# Fitting a minibinder to a bacterial DUF1819 family protein

A surface rich in arginine and lysine poses a chemical problem. Charged groups are comfortable in water, and a binder that covers them must replace the interactions they lose. On this target, a bacterial DUF1819 family protein, they lie among acidic, polar and nonpolar side chains, each with different needs.

Target sequence: MDKQFSTIGYGLLLEETLMLLDAALESNDAQAVRDSCIQRWPQKSESNKEKLWQHMKYRFLEIENNSIKNTSFLKMFRKIRSNDEAVQDLVFFQLCITTPILFETLSLLVTDSFLNTGEAVFSRYHLDQLLERKYERMPQSTRDRVRSILVKAGRLKLSKSNYSVTTYCPTEAVLGYALYHDASKNGWRAPSTATVINEGTIAPIFMCNRALLIAGVNKLATKGHCEYHRHGSTDQVQLIHQSLEEYVDAWR

Starting binder, 66 residues: SWDRFREAFLKYMEENPDDFGDDAEEIRALLSLPQEEFEKSIPDLAESNNDNLILFALFYEEFFDQ

Here is the predicted structure of the unmutated complex.
Amino acid sequence: MDKQFSTIGYGLLLEETLMLLDAALESNDAQAVRDSCIQRWPQKSESNKEKLWQHMKYRFLEIENNSIKNTSFLKMFRKIRSNDEAVQDLVFFQLCITTPILFETLSLLVTDSFLNTGEAVFSRYHLDQLLERKYERMPQSTRDRVRSILVKAGRLKLSKSNYSVTTYCPTEAVLGYALYHDASKNGWRAPSTATVINEGTIAPIFMCNRALLIAGVNKLATKGHCEYHRHGSTDQVQLIHQSLEEYVDAWR
Amino acid sequence: SWDRFREAFLKYMEENPDDFGDDAEEIRALLSLPQEEFEKSIPDLAESNNDNLILFALFYEEFFDQ
Repeated sequence: MDKQFSTIGYGLLLEETLMLLDAALESNDAQAVRDSCIQRWPQKSESNKEKLWQHMKYRFLEIENNSIKNTSFLKMFRKIRSNDEAVQDLVFFQLCITTPILFETLSLLVTDSFLNTGEAVFSRYHLDQLLERKYERMPQSTRDRVRSILVKAGRLKLSKSNYSVTTYCPTEAVLGYALYHDASKNGWRAPSTATVINEGTIAPIFMCNRALLIAGVNKLATKGHCEYHRHGSTDQVQLIHQSLEEYVDAWR
Repeated sequence: SWDRFREAFLKYMEENPDDFGDDAEEIRALLSLPQEEFEKSIPDLAESNNDNLILFALFYEEFFDQ
């Protein structure tokens, strides 16, 4: 219980994350990547940086016998590294996948009201009550950090004492990454967009409604990554690639 | 009150020293300002690239929203 709360205490740490991922593109030796991070990260205490390394490697790396696996995540990061917006989307997606507290909070924020109107507003008290129902004995510092991470990520905005949920349009590359991630997890080959919204991760992670999803799917289809078919009141996203790895390998 | 906020946040950092690290010194400097001068910095802090300064700004806004 306490460990799940402590893993979020350091924040989003985008700059530190990019230093880690850039080092991982240059070496698959986990000790060498760790040593590079310890040297380059701006924190003063080596003990603090070692704790940070333990959190960051859990978020973004798969390590076996001191070797960093060339995962689909790392392959995609290499391909999109020059696009700052896509990199931010990919890093945030991965963070949510590896940090259940963030994903569950975002899922609570994507209400029927938000999906129908594009607007949702919460007081701090309301957000705390939602989190306390889900996570018994969550520290105040953990709740505060969840909110600050989501503000930094552009999913929440503090306005006159309330938090509003902010619509966010994901980049094309990362929308496809998330779609194929969800497809692999759920065994999808030709899901409807309703299925993608209701059963996947895209809606909560990107504050993405069905209209935004359809627009992004059409862009992906133009590049040959899927086919979009509409059949009266239903639709179908036909997946071209067999796996997330195939999607990533095909991305140009 | 401003004095109560300053005391509350200093205690908050003391109870969570690993979270703030080097940023604690910068935050103490901000807490040394008059309230009116500090409040001018809030929008910039809330949009900062620094995770701890964002949290600090949000804590301030929430504290005085009662």

All structures and changes in binding described here are computed predictions, not measurements.

The binder initially meets the target mainly through helix 4, with further contacts from helix 1 and the loops. Each mutant is made from, and compared with, the best design so far, called the working design.

## 1. p.Leu55Gln + p.Leu58Ile

With p.Leu55Gln + p.Leu58Ile, the binder is predicted to bind far less avidly. In helix 4, Leu55 rests against target Asp144, Arg145 and Ser148, and Leu58 against target Ser148, Val151 and Leu158. The mutant cannot be placed reliably. Added polarity, altered branching or both may be responsible, and neither change is kept.

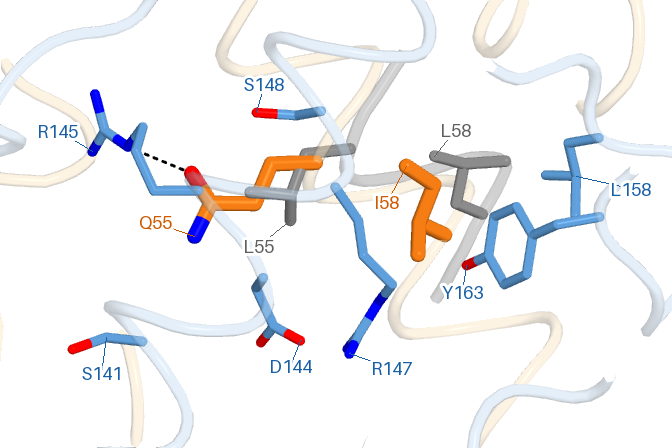
The p.Leu55Gln + p.Leu58Ile changes near target Asp144, Arg145, Ser148 and Leu158, with old side chains gray, new ones orange and target residues blue. These views use one predicted model apiece and draw its polar contacts as dashes; the description keeps to bonds found in a majority of the models.

## 2. p.Ile42Leu + p.Phe59Met

If the binder carries p.Ile42Leu + p.Phe59Met, it is expected to bind more strongly. Position 42, in helix 3, makes no lasting target contact either way. In helix 4, Phe59 only grazes target Asp144, whereas Met59 settles against it. Flexible methionine may fit better than a rigid ring, but the changes are not tested separately. Both enter the working design.

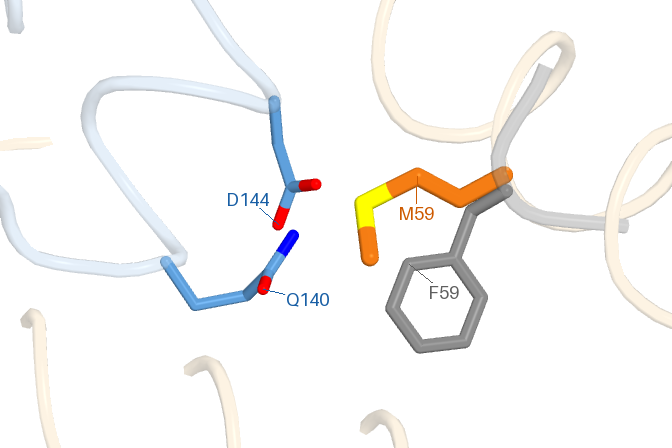
The p.Phe59Met change beside target Gln140 and Asp144.

## 3. p.Ile54Phe

For p.Ile54Phe, predicted affinity is higher than the working design's. Ile54, in helix 4, touches target Lys152, while Phe54 also reaches target Ser148 and Val151. The broader ring probably covers more of this target helix, outweighing some packing lost elsewhere. The change is carried forward.

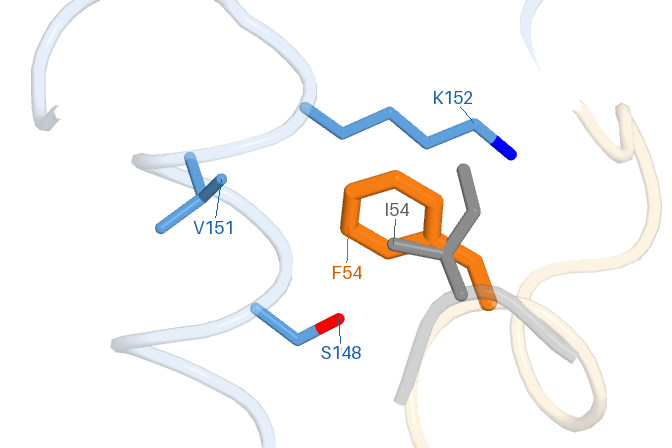
The p.Ile54Phe change with target Ser148, Val151 and Lys152.

## 4. p.Ser32Ala

With p.Ser32Ala, the modelled binder may well bind about as before. Neither side chain at this helix 2 position keeps contact with the target, so the hydroxyl appears dispensable for binding. The working design retains serine.

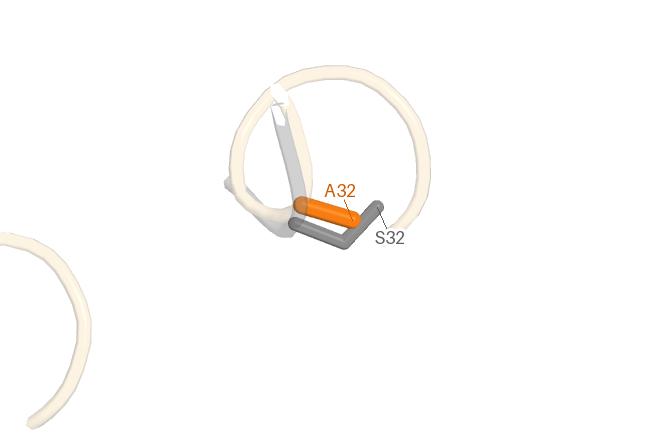
The p.Ser32Ala change, with no target residue near enough to draw.

## 5. p.Leu58Val

If p.Leu58Val is introduced, predicted binding becomes much weaker. Leu58, in helix 4, lies against target Ser148 and Leu158, but valine merely brushes target Leu158 and Tyr163. It is nonpolar too, yet a carbon shorter, and probably cannot span the gap. Leucine stays.

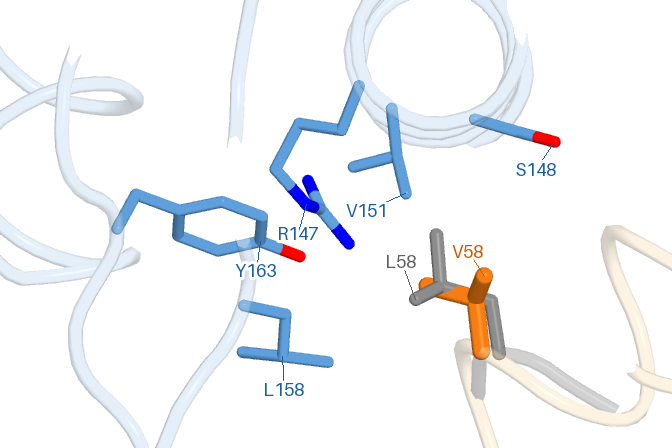
The p.Leu58Val change facing target Ser148, Val151, Leu158 and Tyr163.

## 6. p.Asn52Tyr

Mutant p.Asn52Tyr has lower computed affinity than the working design. Asn52, early in helix 4, hydrogen-bonds to target Arg145. Tyrosine also bonds to that arginine, leans against it and adds a hydrogen bond to the backbone of target Gly9. These contacts do not explain the decline, although accommodating the ring may carry a cost. Asparagine stays.

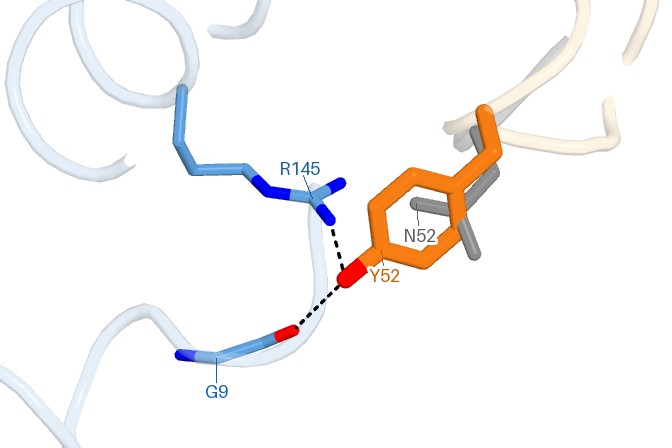
The p.Asn52Tyr change near target Gly9 and Arg145.

## 7. p.Phe54His

With p.Phe54His, the binder is expected to bind about as avidly as before. Histidine preserves this helix 4 position's contacts with target Ser148, Val151 and Lys152, and adds a hydrogen bond to that serine. The tie suggests that a flat ring matters more here than its polarity. Phe54 remains.

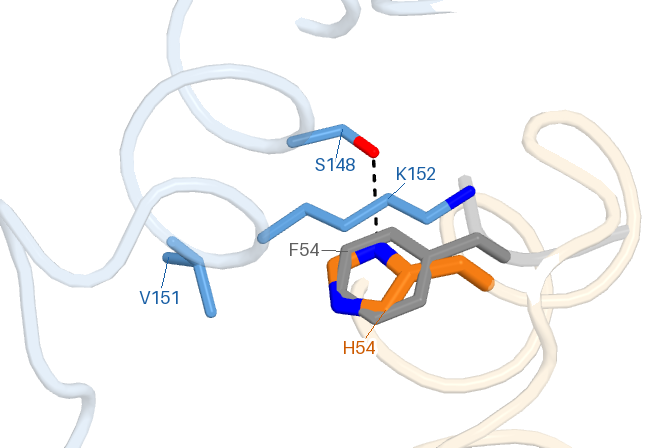
The p.Phe54His change beside target Ser148, Val151 and Lys152.

## 8. p.Asp19Glu

If the binder receives p.Asp19Glu, it is predicted to bind much less strongly. Loop residue Asp19 only skims target Gly9, Ser141 and Arg145. Glutamate finds no stable partner, the binder shifts, and its Asp65 loses contact with target Lys160. Charge is unchanged, so the extra length may disturb the loop, but such faint local contacts leave the cause uncertain. The change is dropped.

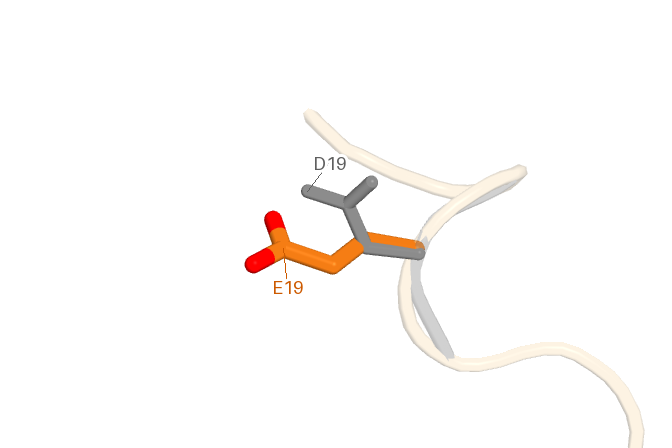
The p.Asp19Glu change, with the old binder laid onto the new pose and no target residue near enough to draw.

## 9. p.Leu58Ile

For p.Leu58Ile alone, predicted affinity falls below the working design's. Isoleucine still meets target Leu158 but loses target Ser148, as does its helix 4 neighbour Phe54. Like valine, isoleucine branches close to the backbone, and that shape seems to fit poorly even at leucine's size. Leu58 is retained.

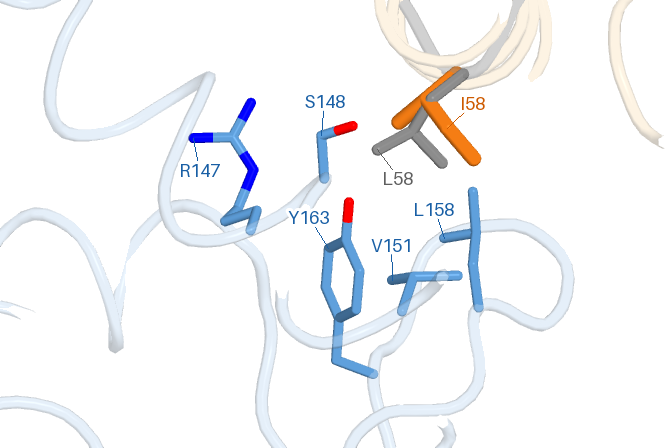
The p.Leu58Ile change facing target Ser148, Val151 and Leu158.

## 10. p.Glu62Ile

With p.Glu62Ile, the modelled binder may well bind far less avidly. Glu62, late in helix 4, forms salt bridges with target Arg124 and Arg147 and a hydrogen bond with target Tyr163. Isoleucine's side chain can supply none of these, which plausibly explains why no dependable bound arrangement emerges. Glutamate stays.

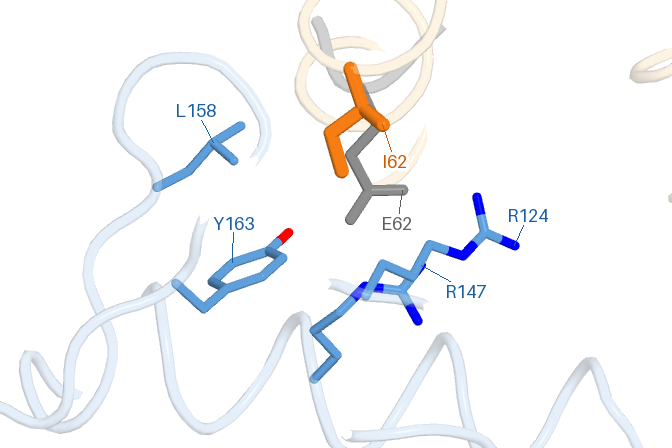
The p.Glu62Ile mutant laid onto the earlier design's pose, near target Arg124, Arg147 and Tyr163.

## 11. p.Gly21Ala

If p.Gly21Ala is made, the binder is expected to bind more strongly. Neither residue at this loop position holds onto the target. However, neighbouring Asp22 gains a hydrogen bond and packing with target Asn48, and binder Asp51 switches its salt bridge from target Lys152 to Arg145, while some other contacts lapse. Alanine restricts backbone motion and may steady a useful loop shape. It joins the working design.

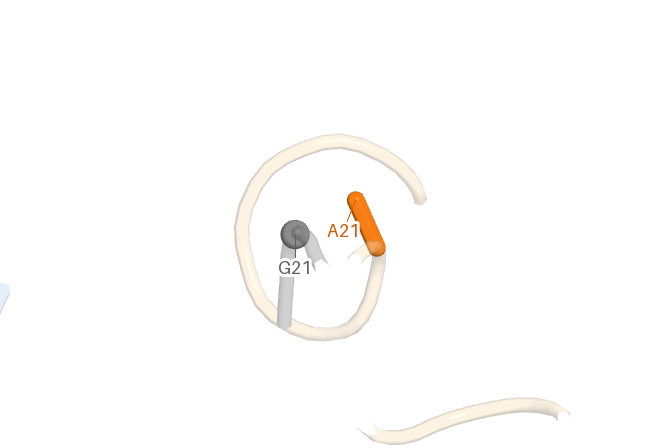
The p.Gly21Ala change, with no target residue close enough to show.

## 12. p.Glu62Leu

Mutant p.Glu62Leu has lower predicted affinity than the working design. From helix 4, leucine rests against target Arg147, and its backbone hydrogen-bonds to target Arg124. These contacts apparently cannot replace glutamate's salt bridges and its bond to target Tyr163. The change is discarded.

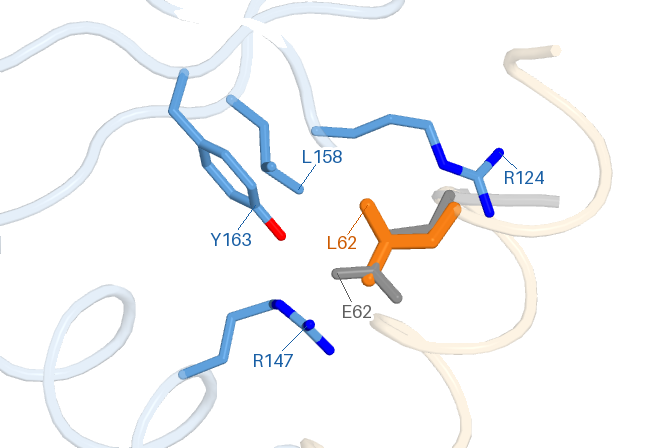
The p.Glu62Leu change with target Arg124, Arg147 and Tyr163.

## 13. p.Glu62Arg

With p.Glu62Arg, computed binding is far less avid. The new helix 4 arginine forms salt bridges with target Asp128 and Asp144, but puts positive charge beside target Arg124 and Arg147, glutamate's former partners. Repulsion and the lost pairings probably outweigh the new bridges. Glu62 remains.

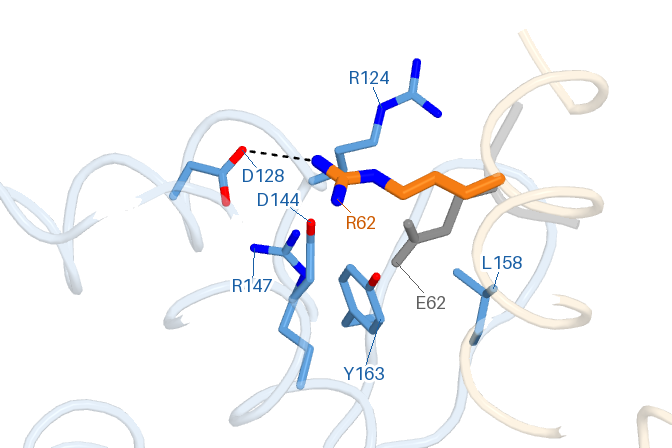
The p.Glu62Arg change among target Arg124, Asp128, Asp144 and Arg147.

## 14. p.Glu47Met

If the binder carries p.Glu47Met, it is predicted to bind much less strongly. Glu47, in helix 3, has only a glancing contact with target Lys152, yet the mutant has no trustworthy placement. Direct contacts do not account for this, though losing negative charge near a basic surface might contribute. Glutamate is kept.

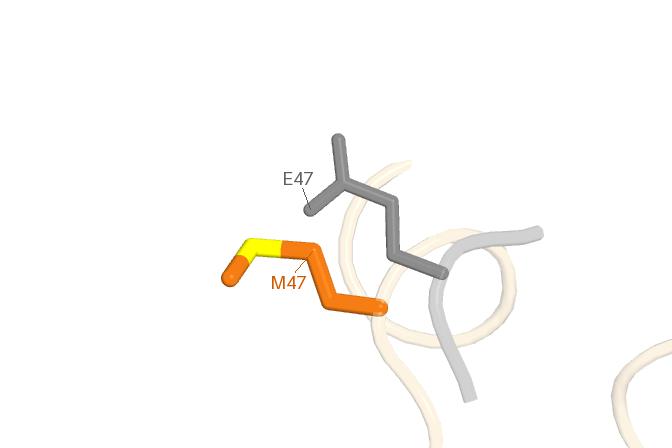
The p.Glu47Met mutant laid onto the earlier design's pose, with no target residue near enough to draw.

## 15. p.Leu55Phe + p.Leu58Pro

For p.Leu55Phe + p.Leu58Pro, predicted affinity is far below the working design's. Binder Leu55 contacts target Asp144, and Leu58 meets target Ser148, Val151 and Leu158. The mutant yields no convincing complex. Proline lacks a backbone amide hydrogen and may disrupt helix 4, while phenylalanine may crowd the interface. Their effects cannot be separated, and neither is adopted.

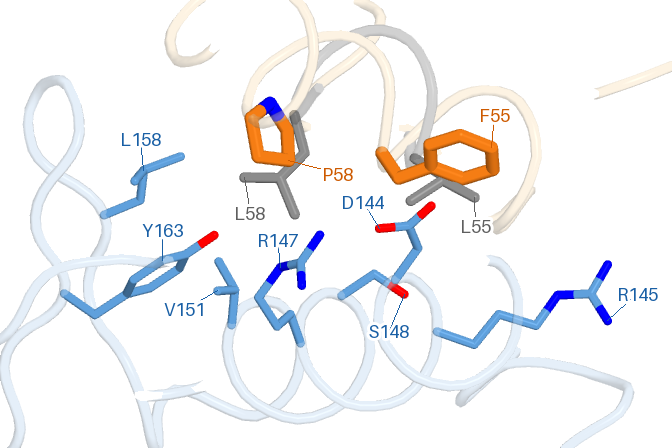
The p.Leu55Phe + p.Leu58Pro changes near target Asp144, Ser148, Val151 and Leu158.

## 16. p.Glu61Gly + p.Glu62Tyr

With p.Glu61Gly + p.Glu62Tyr, the binder is expected to bind far less avidly. Glycine loses Glu61's faint contact with target Leu158 and may loosen helix 4. Tyr62 lies against target Arg124 and Tyr163, and its backbone bonds to that arginine, but glutamate's salt bridges are gone. Either change could contribute, and both are dropped.

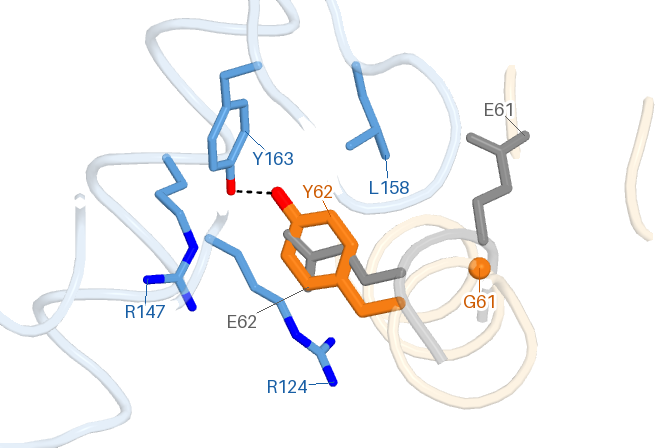
The p.Glu61Gly + p.Glu62Tyr changes beside target Arg124, Arg147, Leu158 and Tyr163.

## The resulting design

The best design combines p.Gly21Ala + p.Ile42Leu + p.Ile54Phe + p.Phe59Met. Its predicted binding is far better than the starting binder's, and its interface is modelled with confidence.

Final sequence: SWDRFREAFLKYMEENPDDFADDAEEIRALLSLPQEEFEKSLPDLAESNNDNLFLFALMYEEFFDQ

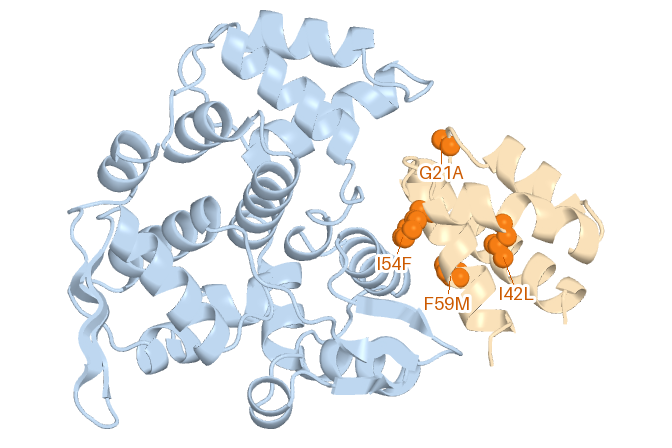
The whole final complex, with the target pale blue, the binder pale orange and side chains that differ from the start as orange spheres.

## What this target wants

The predictions favor a helix 4 that combines close packing with matched charges. Binder position 54 suits a ring, phenylalanine or histidine, over target Ser148, Val151 and Lys152. Position 58 prefers leucine to isoleucine or valine. Position 62 does best with glutamate facing target Arg124, Arg147 and Tyr163. Asn52 is preferred to tyrosine, while Leu55 and Met59 are supported only by paired changes.

Binder Tyr12, Asp22, Asn49 and Asp51 add modelled polar contacts, although their alternatives are untested. At the margins, the predictions favor Ala21, Asp19 and Glu47, so a residue with little target contact is not automatically free to change.

They argue against nonpolar or positive side chains at 62, shortening or early branching at 58 and, more tentatively, proline or glycine within helix 4.